Target, a DUF448 domain-containing protein from the Terrabacteria group: MKKIPMRRCLVSGEMLPKKELLRIVKTPDGHLKVDATGKLNGHGGYLKKDFQILEMAIKRKTLEKVFGMPVEATLYEEIKRLI

Starting antibody Fv, numbered sequentially along each chain: VH: EVKLEESGGGLVQPGGSMKLSCAASGFNFGGFEIDWVRQSPEKGLEWVAEIDVFLGQLAIHYAESVKGRFTVSRDDSKSSVYLQMNSLRAEDTGIYYCSGGPGDYWGQGTLVTVSA VL: QVVLTQSPGIMSASPGEKVTITCSASSSVTSLYWFQQKPGTSPKLWIYSAPFLNSGVPARFRGSGSGTSYSLTISRMEAEDAATYYCQQYGGDSVTFGGGTKLEIK

Predicted complex (target, then binder):
């Protein structure tokens, strides 16, 4: 029997199956990307696929704090499309 | 319903100290993030400090104008955040708000007057 | 520290007029927010991270801009839009507000 992989949402702190989450990765060359396939190399974090979670992530600067870098609005727009 | 209520403001002499409280209810986002923001006629809105808990660790930041004089803290058992203000100056006068959500929820404000 | 300069400081608009309020940053920023405040009340988050309207904000409002130049636009002024508007940025270790723009209805 396979364990269902669980990850913590960076905003809500809730443990969820990975398929309910979007992975955001800081690649080794220092770019933030949405990792829809789970195959990007780099340090990652997870957000629940939920508009209210995205809204809170933007307002709290969650990704900026986690990754230690500015986040452009275009990344947020891409995340919104994938919800 | 999320509610925030500031308290502890009043009149204080330059060089004095004062502690503000922010009581929060209805906040359920894995802990709470609170910003202190003050407002005066001369400067408008001015961010003062931030306190958040992220991955079990405190994240605290201060405006340059208050670093070394103000300290923010929290007591999760009382759902409260505090702002300890030391070495107060006339330019610290204003209405002090606590804000959460962030930015979606604001208390009514508490007036701090620093005057000889 | 990033300084935000809002323009104009005060303006009036008639119902139905297009309104534009600007916020200029002393250095490039990536997150710019707008707050609305009416007399005797606490501020309200109006626009977050440039283009996103907060819940309950009328669609006639628009946030735009990037880098050092941002604006809040009202396509058709309504009497209820009279308020003071503040921009806010996050950058480096600091959070700063603009000086405010008081928008009055004619």
């Amino acid at each position: 029997m396979k364990k269902i992989p669980m990850r913590r949402c960076l905003v809500s702190g809730e443990m969820l199956p990975k398929k309910e989450l979007l992975r955001i990765v800081k690649t080794p060359d220092g770019h933030l990307k949405v990792d829809a396939t789970g195959k990007l190399n780099g340090h990652g974090g997870y957000l629940k696929k939920d508009f209210q979670i995205l809204e809170m992530a933007i307002k709290r600067k969650t990704l900026e704090k986690v990754f230690g870098m500015p986040v452009e609005a275009t990344l947020y727009e891409e995340i919104k499309r994938l919800i | 319903e999320v509610k925030l209520e500031e308290s502890g403001g009043g009149l204080v002499q330059p060089g004095g100290s004062m502690k503000l409280s922010c009581a929060a209810s209805g906040f359920n986002f894995g802990g709470f993030e609170i910003d202190w923001v003050r407002q005066s006629p001369e400067k408008g809105l001015e961010w003062v400090a931030e306190i958040d808990v992220f991955l079990g660790q405190l994240a605290i930041h201060y405006a340059e104008s208050v670093k070394g004089r103000f300290t923010v803290s929290r007591d999760d058992s009382k759902s409260s955040v505090y702002l300890q203000m030391n070495s107060l100056r006339a330019e610290d006068t204003g209405i002090y708000y606590c804000s959460g959500g962030p930015g979606d929820y604001w208390g009514q404000g508490t007036l701090v007057t620093v005057s000889a | 520290q990033v300084v935000l300069t809002q323009s104009p400081g005060i303006m009036s608009a008639s119902p139905g007029e297009k309104v534009t309020i600007t916020c200029s940053a002393s250095s490039s920023v990536t997150s710019l927010y707008w707050f609305q405040q009416k007399p005797g009340t606490s501020p309200k988050l109006w626009i977050y991270s440039a283009p996103f309207l907060n819940s309950g904000v009328p669609a006639r409002f628009r946030g735009s801009g990037s880098g050092t130049s941002y604006s809040l636009t009202i396509s058709r002024m309504e009497a209820e839009d009279a308020a003071t508007y503040y921009c806010q940025q996050y950058g480096g270790d600091s959070v700063t507000f603009g000086g405010g723009t008081k928008l009055e209805i004619k």

All structures and binding outcomes here are computational predictions, and none has been measured.

## Mutant 1: VH F29L, F54Y, P102F and VL S31W

VH Phe54 (CDR-H2) packs against target Thr62 and Val66, and VH Pro102 (CDR-H3) against Lys59 and Arg60. VL Ser31 (CDR-L1) grazes the target, while VH Phe29 (CDR-H1) makes no lasting contact. Built from the starting design, this mutant is predicted to be a far weaker binder. It has no reliable pose. Three changes add bulk at the interface, so crowding is plausible, but none can be blamed individually.

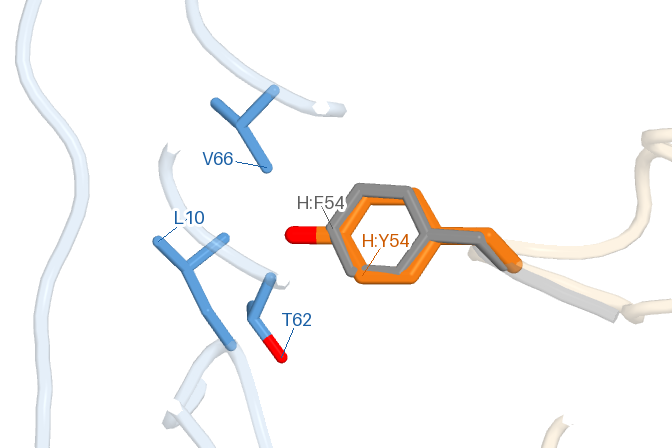
VH F54Y overlaid on the earlier pose near target Leu10, Thr62 and Val66, with the old side chain gray, the new one orange and target residues blue. In every panel, a dashed line is a polar contact in that particular model; some don't hold up in repeat predictions, and the text doesn't count them.

## Mutant 2: VH G103T

VH Gly103, in CDR-H3, has no consistent contact with the target. The mutant is expected to bind far more weakly than the current lead, still the starting design. No pose is convincing, so contacts cannot explain the drop.

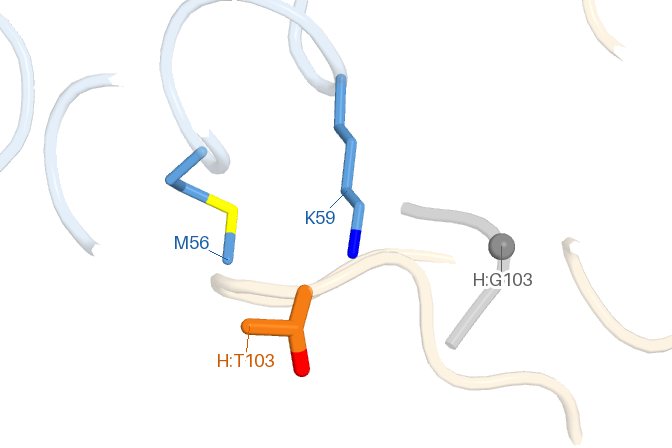
VH G103T overlaid on the earlier pose, with target Met56 and Lys59.

## Mutant 3: VL Y90V

VL Tyr90, in CDR-L3, rests against target Lys61. The change is expected to leave the complex about as strong as before, and the lead stays. Valine still reaches Lys61, although VL Tyr33 loses its hydrogen bond and packing with that lysine. An aromatic ring seems dispensable at position 90.

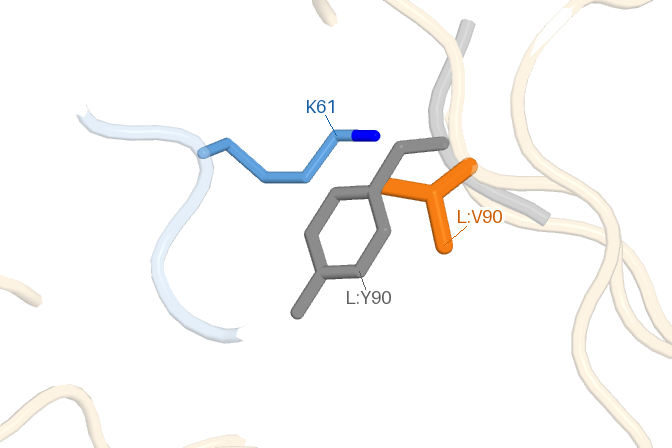
VL Y90V beside target Lys61.

## Mutant 4: VH E33D and VL Y90F

VH Glu33 (CDR-H1) forms a salt bridge with target Lys65, and VL Tyr90 lies against Lys61. Of the current lead and this mutant, the better predicted binder is the lead. The mutant's placement is uncertain. Since position 90 tolerates valine, the shorter reach of aspartate is a reasonable suspect, but neither change is tested alone.

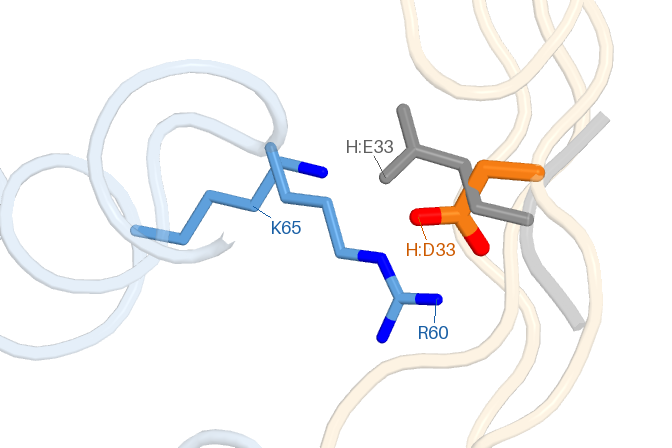
VH E33D with target Arg60 and Lys65.

## Mutant 5: VH D52W and G101D

VH Asp52 (CDR-H2) forms salt bridges with target Arg60 and Lys65, while VH Gly101 (CDR-H3) only brushes Met56 and Lys59. Relative to the current lead, the pair makes the modelled interaction stronger, and this mutant becomes the lead.

VH Trp52 packs against target Lys65, and VH Asp101 lies against Met56 and takes over the pairing with Arg60. The VH Asn28 backbone also gains a hydrogen bond to Arg60, and VH Phe29 reaches target Ser12. The gain may come from keeping a counter-charge for the arginine while burying more nonpolar surface, though the two changes share the credit.

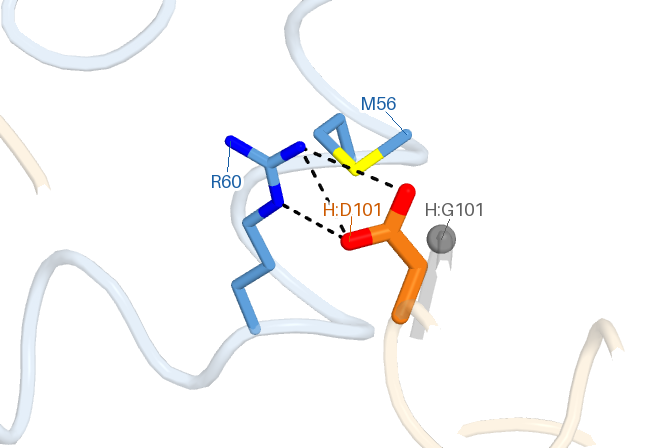
VH G101D with target Met56 and Arg60.

## Mutant 6: VH G103T

VH Gly103 still has no steady partner, now with VH Trp52 and Asp101 in place. Built from the current lead, the mutant is computed to be a much weaker binder and is dropped. The threonine just skims target Lys61, which does not account for so large a loss.

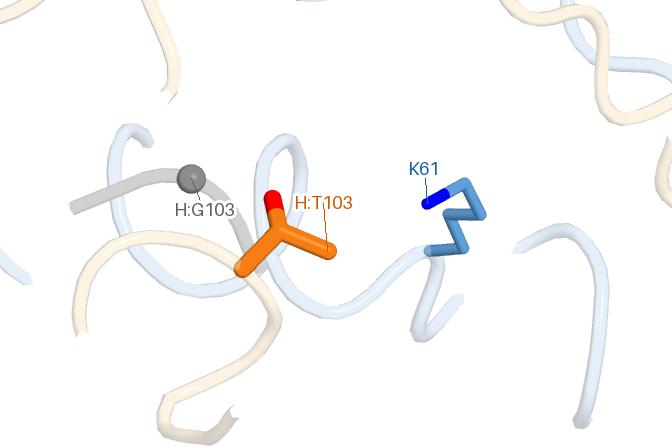
VH G103T near target Lys61.

## Mutant 7: VH F29Y, F32M and VL T30I, Y48R

In CDR-H1, VH Phe29 now packs against target Val11, Ser12, Ile53 and Met56, and VH Phe32 grazes Arg60. VL Thr30 (CDR-L1) touches target Pro70 and Glu72 and hydrogen-bonds to the Val71 backbone. Framework VL Tyr48 lies along Glu55, Ile58 and Lys59, with a hydrogen bond to Glu55.

This mutant is predicted to show far weaker binding than the current lead. It yields no trustworthy pose. A hydroxyl in a largely nonpolar patch, or an arginine beside target Lys59, could each be costly, but the four effects cannot be separated.

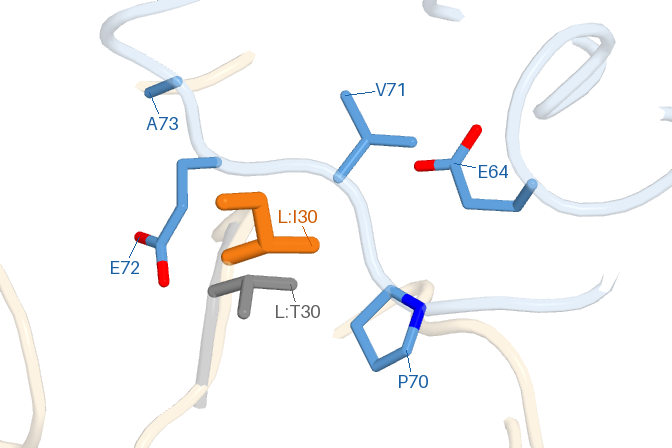
VL T30I overlaid on the earlier pose, with target Glu64 and Pro70 through Ala73.

## Mutant 8: VL L32F

VL Leu32, in CDR-L1, makes no regular contact with the target. The change is expected to weaken the complex greatly, so the lead is kept. Phenylalanine makes no regular contact either. VH Phe29 loses target Val11 and Ser12, and VH Asn28 loses its bond to Arg60, while VH Phe54 gains Leu10 and VL Ser31 bonds to Glu64. The ring probably acts indirectly, shifting how the Fv sits.

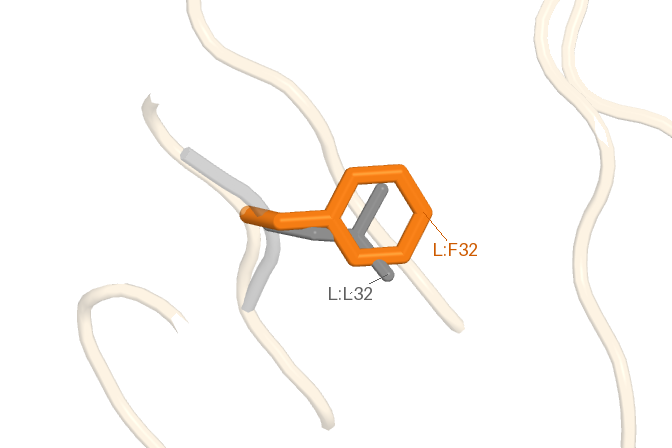
VL L32F, with the old binder overlaid on the new pose and no target residue close enough to draw.

## Mutant 9: VL T30K and S49I

VL Thr30 sits against the target's Pro70–Glu72 loop, and VL Ser49 (CDR-L2) touches Tyr76. Between this mutant and the current lead, the prediction favors the lead. VL Lys30 adds a salt bridge to target Glu72 but lacks the bond to Val71, and VL Ile49 packs against Ile58, Ala73 and Tyr76. Meanwhile, VL Phe52 loses Tyr76 and VH Phe54 loses Lys65. The larger side chains may create contacts at their neighbors' expense.

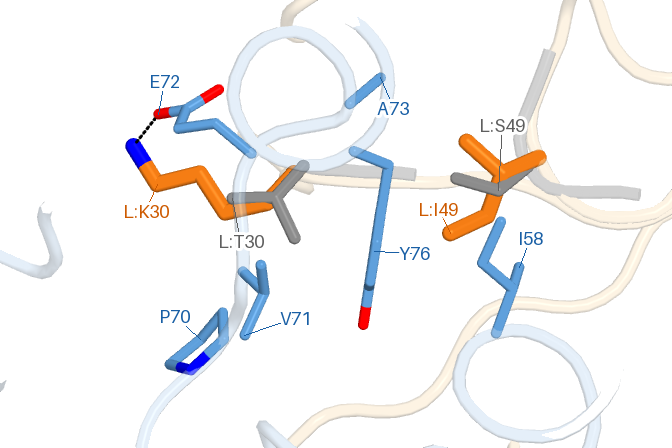
VL T30K and S49I with target Ile58, Pro70 through Ala73, and Tyr76.

## Mutant 10: VL T30G

VL Thr30 packs against target Pro70 and Glu72 and bonds to the Val71 backbone. Compared with the current lead, T30G makes the predicted interaction stronger, and it is carried forward. Glycine only brushes target Pro70 through Ala73, but VH Phe54 trades Lys65 for Leu10, and VL Tyr90 picks up Lys65. Removing the side chain likely lets the Fv settle more comfortably against the target.

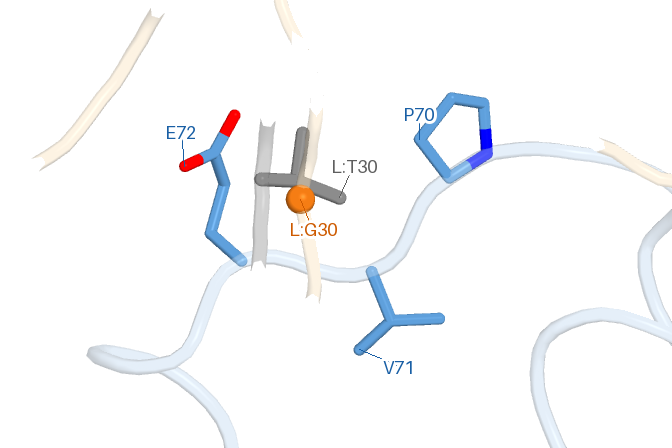
VL T30G with target Pro70, Val71 and Glu72.

## Mutant 11: VH F27G, G31S, D104I and VL G30A

In CDR-H1, VH Phe27 grazes target Arg60, and the VH Gly31 backbone hydrogen-bonds to it. VH Asp104 (CDR-H3) packs and forms a salt bridge with Lys59, while VL Gly30 skims the Pro70 loop. Made from the current lead, this mutant is modelled as a far weaker binder.

It docks differently. VL Ala30 lands on target Met56, the VH Ser31 backbone bonds to Lys61, VH Ile104 brushes Arg60 and Lys65, and VH Gly27 has no steady contact. Losing the charge pair with Lys59 may contribute, but it is one change among four.

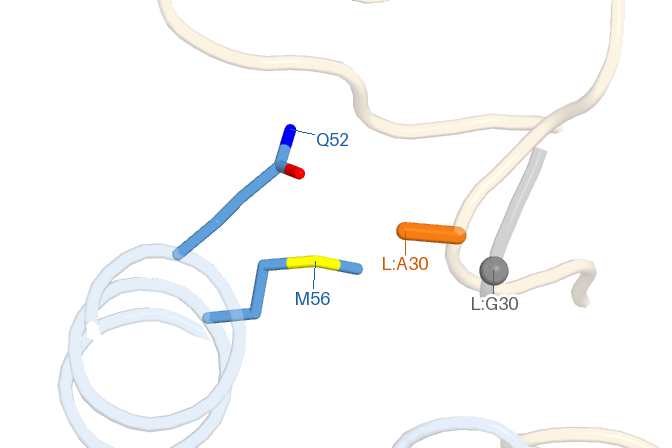
VL G30A near target Gln52 and Met56, with the old binder overlaid on the new pose.

## Mutant 12: VH D101F

VH Asp101 packs against target Met56 and Arg60 and forms a salt bridge with the arginine. The mutant is predicted to bind more weakly than the current lead and is not kept. Phenylalanine touches both residues but cannot pair with the charge. New links from VH Glu50 to target Lys65 and VL Gln88 to Lys61 apparently do not compensate, suggesting that the carboxylate matters more than bulk here.

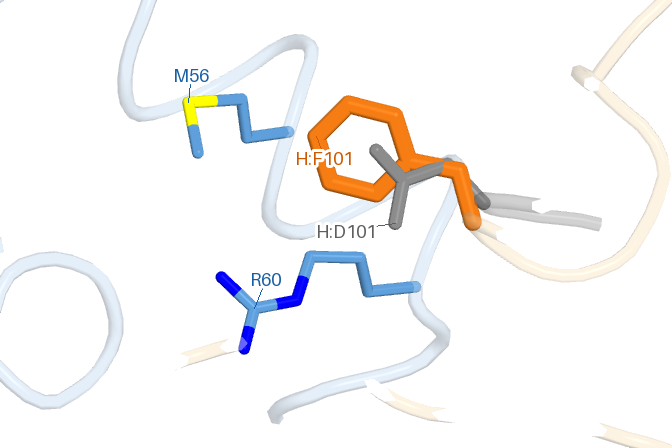
VH D101F with target Met56 and Arg60.

## Mutant 13: VL V29P

VL Val29, in CDR-L1, makes only slight contact with target Glu72. The change is expected to leave binding roughly unchanged, and the lead stands. Proline grazes target Pro70 instead, and the VH Gly31 backbone loses its bond to Arg60. This peripheral position seems to contribute little directly.

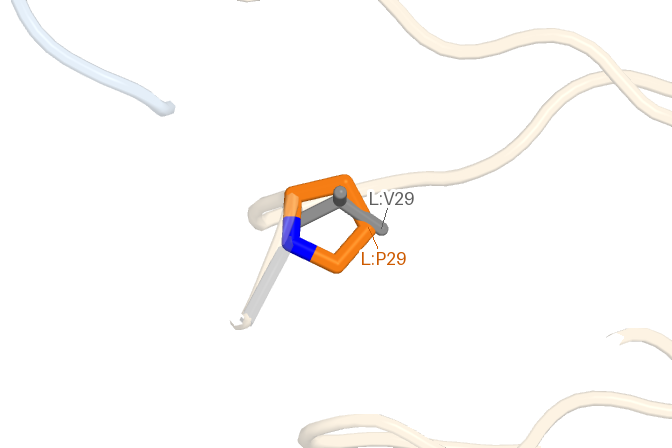
VL V29P, with no target residue near enough to show.

## Mutant 14: VH F54V, G103T and VL V29P, V95T

VH Phe54 packs against target Leu10 and Val11, and VL Val29 grazes Glu72. Neither VH Gly103 nor VL Val95 (CDR-L3) has a steady contact. Of the two designs, the better predicted binder is the mutant, which becomes the lead with all four changes.

VH Val54 packs against target Leu10 and Val66, VH Leu55 gains Leu10, and VL Gln88 hydrogen-bonds to Lys61. VH Thr103 and VL Pro29 only skim the target, and VL Thr95 stays clear. The VH Gly31 bond to Arg60 is lost, as is packing of VL Pro51 on Glu77 and VL Phe52 on Tyr76. The smaller valine may let CDR-H2 fit the nonpolar patch better, but its effect is not isolated. G103T is very costly alone in two earlier backgrounds, and the contacts do not reveal why it is tolerated here.

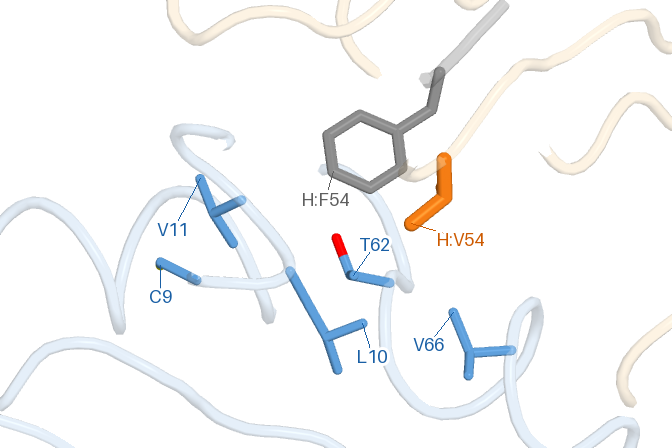
VH F54V with target Cys9, Leu10, Val11, Thr62 and Val66.

## Mutant 15: VH W52D and VL P29V, G30T, P51S

Three of these changes restore starting residues. VH Trp52 packs against target Lys65, and VL Gly30 now makes a backbone-to-backbone hydrogen bond with Ala73. VL Pro29 grazes Pro70, and VL Pro51 (CDR-L2) grazes Glu77. Relative to the current lead, the set makes the computed interaction far weaker.

VH Asp52 forms a salt bridge with target Lys65, and VL Thr30 returns to Val71 and Glu72 without the Ala73 bond. VL Val29 and Ser51 have no steady contacts. VH Val54 moves from target Leu10 to Lys65, and VH Leu55 loses Arg8 and Leu10. The loss fits the earlier preference for VL Gly30 and suggests that CDR-H2 packing matters, without singling out either.

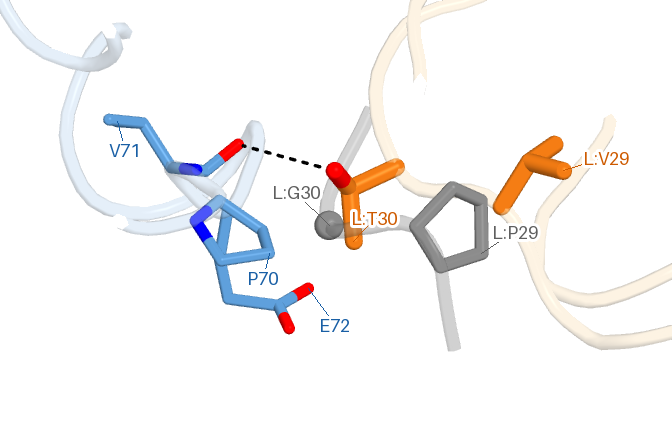
VL G30T and P29V with target Pro70, Val71 and Glu72.

## What the predictions favor

The best design is mutant 14, which has a confidently modelled interface and far stronger predicted binding than the start. It carries VH D52W, F54V, G101D and G103T, with VL V29P, T30G and V95T.

Final sequence: VH: EVKLEESGGGLVQPGGSMKLSCAASGFNFGGFEIDWVRQSPEKGLEWVAEIWVVLGQLAIHYAESVKGRFTVSRDDSKSSVYLQMNSLRAEDTGIYYCSGDPTDYWGQGTLVTVSA VL: QVVLTQSPGIMSASPGEKVTITCSASSSPGSLYWFQQKPGTSPKLWIYSAPFLNSGVPARFRGSGSGTSYSLTISRMEAEDAATYYCQQYGGDSTTFGGGTKLEIK

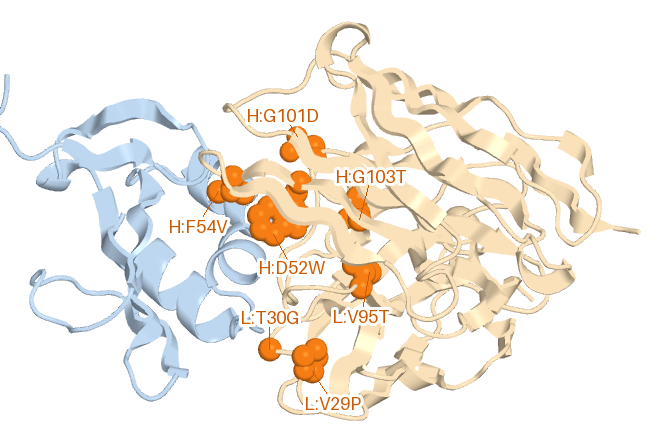
The final complex, with the target pale blue, the binder pale orange and side chains that differ from the start as orange spheres.

The predictions favor acidic partners for the target's basic helical face: VH Asp104 for Lys59, VH Asp101 for Arg60 and VH Glu33 for Lys65. Of these, only Asp101 is tested by a single change. Aromatics cover the same stretch, with VH Trp52 on target Lys65, VL Tyr48 on Glu55, Ile58 and Lys59, and VL Tyr33 on Ile58 and Lys61.

Nonpolar side chains suit the neighboring patch, where VH Phe29 covers target Val11, Ile53 and Met56, and VH Val54 and Leu55 meet Leu10. Beside the target's Pro70–Ala73 loop, glycine is favored at VL 30, while VL 29 and 90 allow some variation.

The models argue against added bulk at VL 30 or 32, removing the charge at VH 101, and introducing VH Thr103 without its accompanying changes. They also disfavor designs that gain a salt bridge while giving up packing elsewhere.